The target is the flagellar protein FlgN from Chromatiaceae: MGRLEQFADSLSRSVTLIHQLEESMLEELRAIESRAPDQLQTIVAEKLALVDQLEQETARQKQWVELEGRSFTPEGIDAFIAALDPSEALRGPWTKLRAGIERCDKLNKKNARLVEREQKRVAMSLRILKGEDNASSTYDLKGRPQTGRIQGRTISQA

The starting binder is a nanobody, numbered sequentially along its chain: QVQLVESGGGLVQPGGSLRLSCAASGSTSSIRLMGWYRQAPGEQRESVASMNSGGSTYYADSVKGRFTISRDNAKNTVALQMNSLKPEDTAVYYCHALERRNGQRREYWGQGTQVTVSS

A model of the two together, with the target as the first chain:
Amino acid sequence: MGRLEQFADSLSRSVTLIHQLEESMLEELRAIESRAPDQLQTIVAEKLALVDQLEQETARQKQWVELEGRSFTPEGIDAFIAALDPSEALRGPWTKLRAGIERCDKLNKKNARLVEREQKRVAMSLRILKGEDNASSTYDLKGRPQTGRIQGRTISQA
Amino acid sequence: QVQLVESGGGLVQPGGSLRLSCAASGSTSSIRLMGWYRQAPGEQRESVASMNSGGSTYYADSVKGRFTISRDNAKNTVALQMNSLKPEDTAVYYCHALERRNGQRREYWGQGTQVTVSS
Repeated sequence: MGRLEQFADSLSRSVTLIHQLEESMLEELRAIESRAPDQLQTIVAEKLALVDQLEQETARQKQWVELEGRSFTPEGIDAFIAALDPSEALRGPWTKLRAGIERCDKLNKKNARLVEREQKRVAMSLRILKGEDNASSTYDLKGRPQTGRIQGRTISQA
Repeated sequence: QVQLVESGGGLVQPGGSLRLSCAASGSTSSIRLMGWYRQAPGEQRESVASMNSGGSTYYADSVKGRFTISRDNAKNTVALQMNSLKPEDTAVYYCHALERRNGQRREYWGQGTQVTVSS
């Protein structure tokens, strides 16, 4: 198998993997919102395995691009494709991969913010409970209504 | 439909070794990830090790360097070699498989096998 063909195959696998990662991140979002801790653990395991596979493909691609004297940057990869693929067969897959990476980056940031908000709610609740224990009094909270729902999460999940 | 059967649990002294095995049967061609989770009494289930169909692995920090996950795709079997066992490793160990078929995600769990590390 020629070096360009190997790069094309690796790029194609990356496109498949990034789409699978996007699907997993969308399911992660749903699991965060539904507070499904067992599902969230297995989704994270899937995500991490997909990321590892993407990193392996990326390392191979990096090596091939650098052997041709180009930087492993979007500009360097564009130049690599322009120089070695006159049919431009790799433009489509490369464009798909870049778009998928951008969508996964946005999803990852969104999911991270949602998890962080839940952790802050738990941390605030623990601080209040510890303050009550330390003060030996519940009246620092004034018995003010706990009408806001304290959304339960298992502490061992965090 | 996938069925998972674990084997290999038991009682072992600290520092000893055990090998867990999980055989997947049924419609297994769409399994993307297999792995091991464990649950100690009074604790939440936690991830131990996973391997996807591409051979990528994940290990919890508490088991890195001591546990090794391996896979025999021809037999649809995943194994967990557990070395240098500690009392903290005592738990029920569950095999897990993740299937993706026609865009749908399904998960399967084994019945669990007890691992006890005690003098």

All structures and changes in binding here are computed, not measured.

What do N52P, S56K and R105M do to the nanobody? In CDR2, N52 hydrogen-bonds to the target's A49 backbone and Q53, and S56 to its D52 and Q56. In CDR3, R105 forms salt bridges with the target's E27 and E46. The variant ranks lower, with no reliable placement. Lost hydrogen bonds and lost charge could both contribute.

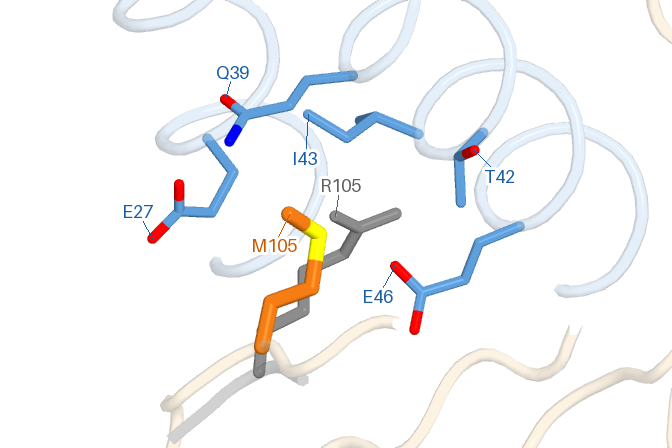
R105M near target E27, T42 and E46, with the old side chain gray, the new one orange and target residues blue. Dashes in these pictures mark polar contacts in a single prediction; the text counts only contacts that most of the models share.

How does the starting design take L33V, G54T and R105E? L33 in CDR1 rests against the target's A45 and E46, G54 grazes its Q53, and R105 pairs with its glutamates. Predicted binding is greatly reduced, and the pose is uncertain. Glutamate at 105 may repel the acids that arginine attracts, though this trial cannot separate the edits.

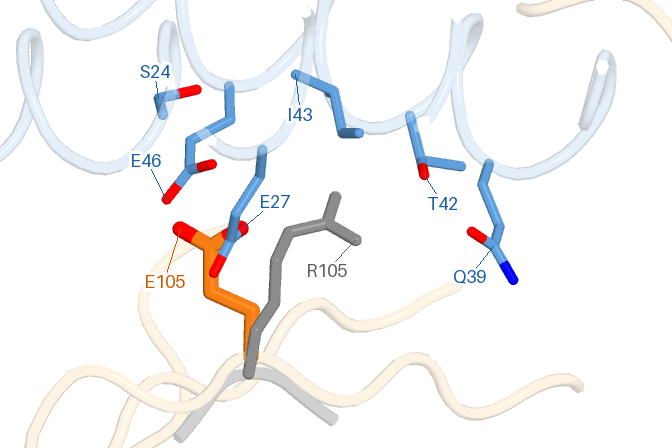
R105E, overlaid on the earlier pose, near target E27 and E46.

What about L33R, S56D and L98N? Both leucines touch the target's E46, while S56 bonds to its D52 and Q56. This design ranks far lower and finds no dependable position. Replacing nonpolar contacts and putting an acid beside target D52 are both plausible costs.

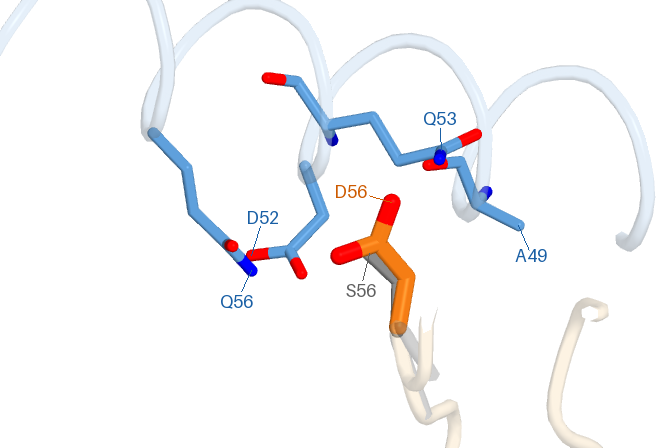
S56D, overlaid on the earlier pose, near target D52 and Q56.

Where do N52T and Q104R lead? N52 bonds to the target's A49 and Q53, whereas Q104 in CDR3 has no lasting contact. By the model, the variant is much less likely to bind. Its pose is unresolved, and the contacts do not explain so large a drop.

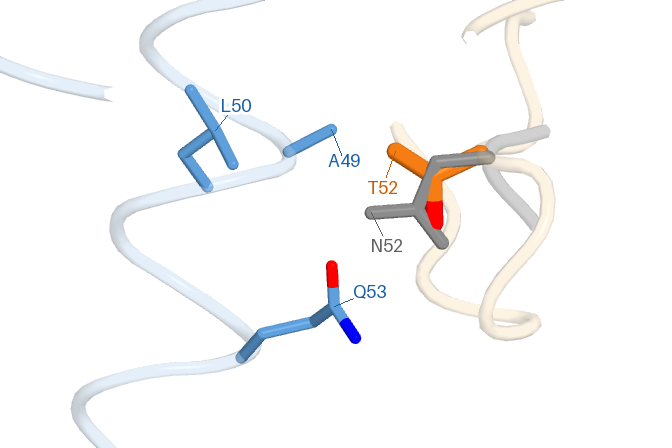
N52T near target A49, L50 and Q53.

Does E107D alone make a difference? E107 in CDR3 lies against the target's T42 and hydrogen-bonds to it. Predicted binding is essentially unchanged, so the starting design remains the current lead. The shorter aspartate keeps that bond, which may be enough, although the close packing and a bond from framework S47 to target Q41 disappear.

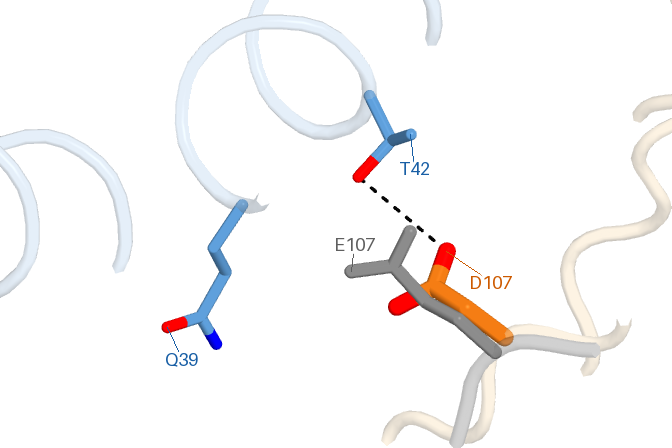
E107D near target Q39 and T42.

What happens with L33A and R100S? L33 meets the target's A45 and E46, and R100 in CDR3 forms salt bridges with its E23, E27 and E46. The pair is predicted to diminish binding sharply, leaving no credible pose. Serine cannot balance that acidic cluster, and alanine offers less surface, so either may be responsible.

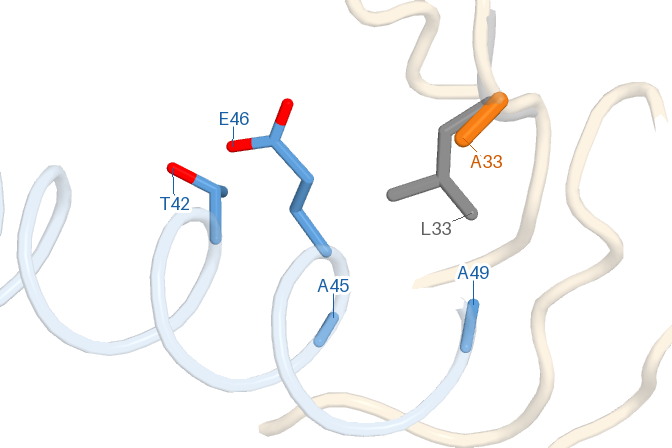
L33A, overlaid on the earlier pose, near target A45 and E46.

How do N52T, Y58A and R100K fare together? N52 bonds to the target's A49 and Q53, Y58 in CDR2 leans on its L48, and R100 engages its three glutamates. The combination ranks higher and becomes the current lead.

Lysine keeps all three salt bridges, T52 still bonds to target Q53, and A58 fits against target L48 and A49. The binder's R32 gains a salt bridge to target E23, while its S56 loses the bond to target D52. Smaller CDR2 side chains may let the nanobody settle differently, but no single edit can be credited. N52T is evidently tolerated here, which casts suspicion on Q104R in the earlier pairing.

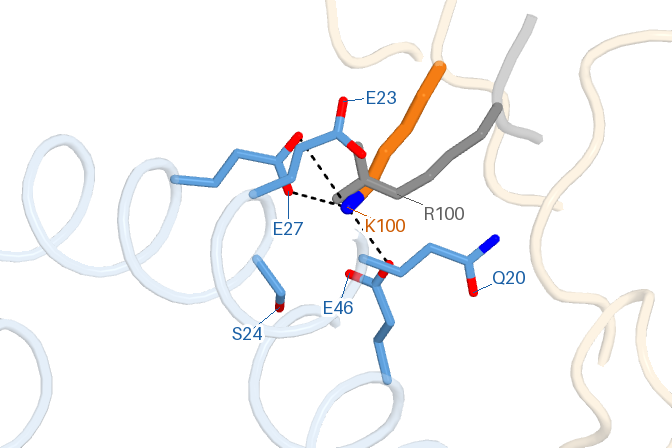
R100K near target E23, E27 and E46.

What follows from S50N, T52K and E107D? S50 in CDR2 only brushes the target's A45 and A49, T52 bonds to its Q53, and E107 to its T42. Predicted binding is improved, and all three edits join the current lead. K52 bonds to target Q20 and Q53 and lies along L50. N50 remains marginal, D107 keeps its bond, and R105 adds one to the target's T42 backbone. Lysine's reach may help, though its share is not isolated.

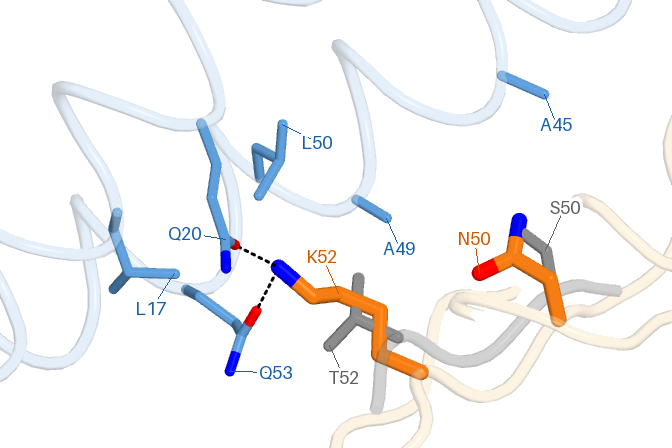
T52K and S50N near target Q20, A45, A49, L50 and Q53.

How does this design respond to L33I, K100S and D107R? L33 now just skims the target's E46, K100 pairs with its acidic cluster, and D107 bonds to its T42. The variant ranks far lower and cannot be placed with confidence. Losing the charge at 100 is again a likely cause, and arginine may be too bulky at 107.

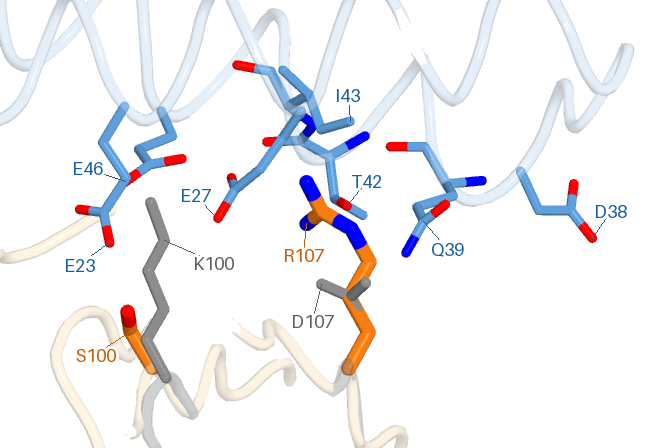
D107R and K100S, overlaid on the earlier pose, near target E23, E27, T42 and E46.

What does R105T do by itself? R105 stretches across the target's Q39 and I43, bonds to its T42 and pairs with its E27 and E46. The model finds binding much less likely, with no settled pose. Threonine is short and neutral, so this single edit suggests that arginine's reach, charge or both are needed.

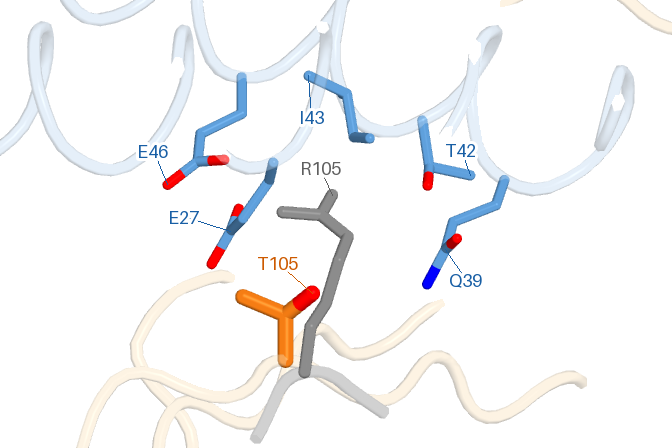
R105T, overlaid on the earlier pose, near target E27, T42, I43 and E46.

And L98M, R105Y and D107Y? L98 touches the target's E46, R105 pairs with its E27 and E46, and D107 bonds to its T42. Predicted binding is heavily reduced, and no trustworthy arrangement emerges. Tyrosine has size but lacks positive charge, which fits the other losses at 105, although the accompanying edits may also hurt.

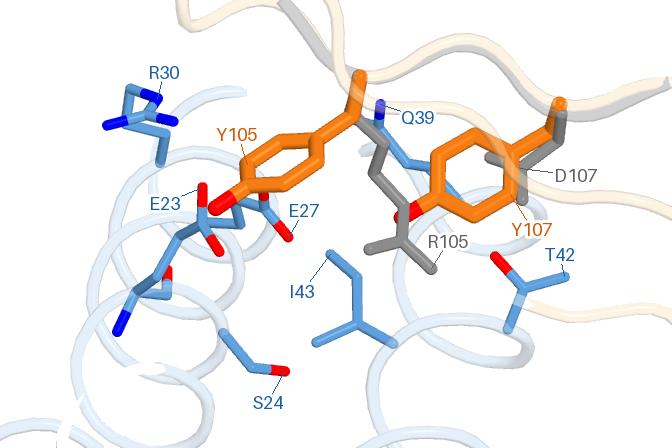
R105Y and D107Y, overlaid on the earlier pose, near target E27, Q39, T42 and I43.

What is the effect of S56G? In the current lead, S56 sits against the target's Q53. The edit is predicted to boost binding and is carried forward. Glycine itself makes little contact, but neighboring T57 gains hydrogen bonds to target D52, including one through its backbone, while K52 loses its bond to target Q53. Removing the side chain probably lets the loop lie closer to the helix.

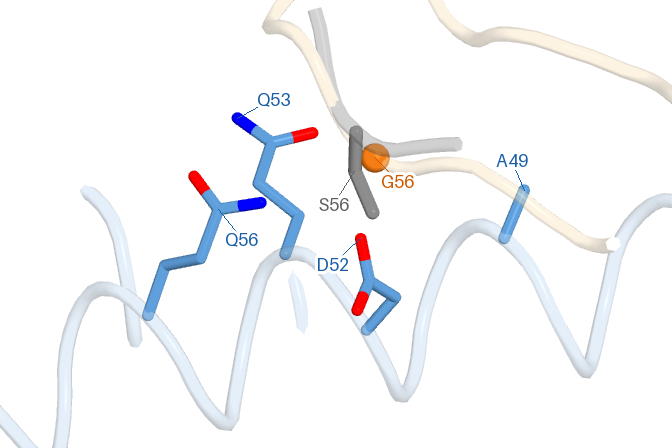
S56G near target D52, Q53 and Q56, with the old binder overlaid on the new pose.

What comes of G56M, T57V and A58M? G56 lightly contacts the target helix, T57 bonds to its D52, and A58 rests on its L48. This variant ranks lower and is set aside. Both methionines make broader contact, yet V57 has no stable partner. Their bulk may hold the loop's backbone away from target D52.

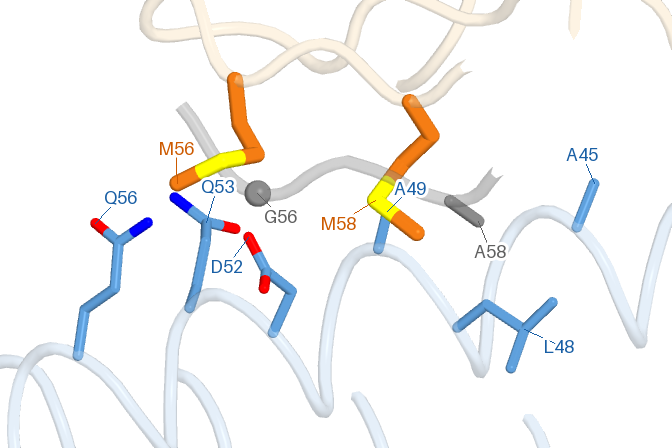
G56M and A58M near target L48, A49, D52, Q53 and Q56.

How does K100T alone play out? K100 forms salt bridges with the target's E23, E27 and E46. Predicted binding is drastically reduced, and the pose becomes unreliable. Arginine and lysine both serve here, while every serine or threonine variant falls, suggesting a need for a long, positively charged side chain.

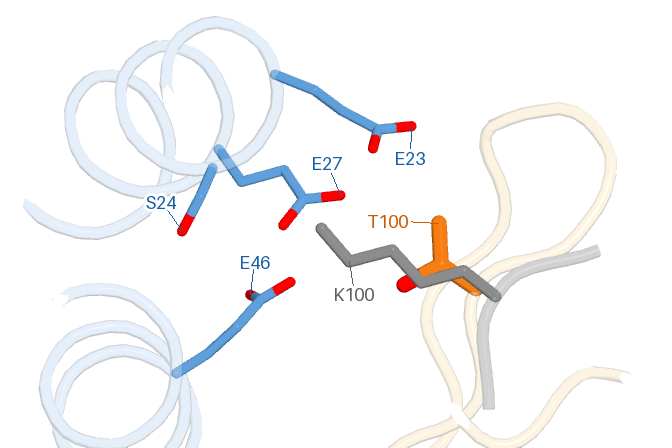
K100T, overlaid on the earlier pose, near target E23, E27 and E46.

What do K52T and T57M bring? K52 now lies against the target's A49, L50 and Q53 without a hydrogen bond, and T57 bonds to its D52. The design ranks higher and becomes the current lead. T52 restores the bond to target Q53, M57 keeps the backbone bond to target D52, and G55 adds one to target Q56. The gain may come from how the whole loop sits, since threonine's hydroxyl at 57 appears dispensable.

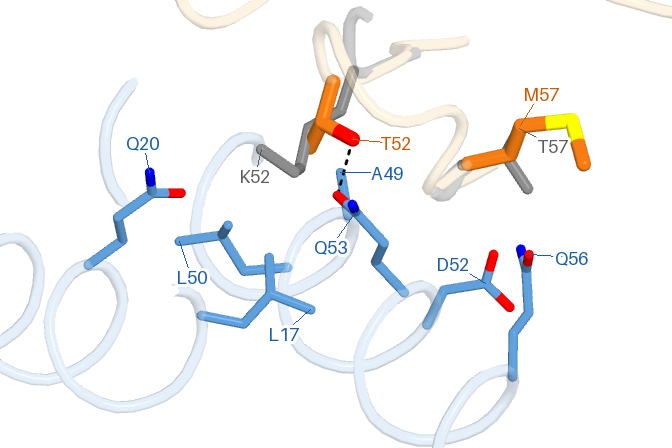
K52T and T57M near target A49, L50, D52, Q53 and Q56.

The best design overall carries S50N, N52T, S56G, T57M, Y58A, R100K and E107D, and ranks far higher than the start, with a confidently predicted interface: QVQLVESGGGLVQPGGSLRLSCAASGSTSSIRLMGWYRQAPGEQRESVANMTSGGGMAYADSVKGRFTISRDNAKNTVALQMNSLKPEDTAVYYCHALEKRNGQRRDYWGQGTQVTVSS

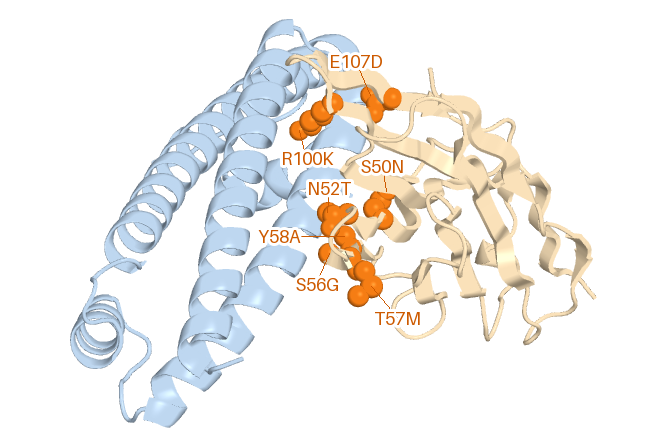
The final complex, with the target pale blue, the binder pale orange and the changed side chains as orange spheres.

So what does this target want from a binder? The predictions favor long, positive side chains facing its E23, E27 and E46: lysine or arginine at binder position 100 and arginine at 105. Replacing either with threonine alone causes a large predicted loss, and every other neutral or acidic replacement also appears in a lower-ranked design. Target T42 is held by the binder's Y37, H96, R105, W109 and either aspartate or glutamate at 107. The binder's leucines at 33 and 98 stay beside target E46, though neither is tested alone.

In CDR2, the predictions favor a close fit, with threonine at 52 bonding to target Q53, glycine at 56, alanine at 58, and backbone hydrogen bonds to target D52, Q53 and Q56. They argue against adding bulk at 56 and 58 together, even when it adds contact, and most strongly against removing the positive charges from CDR3.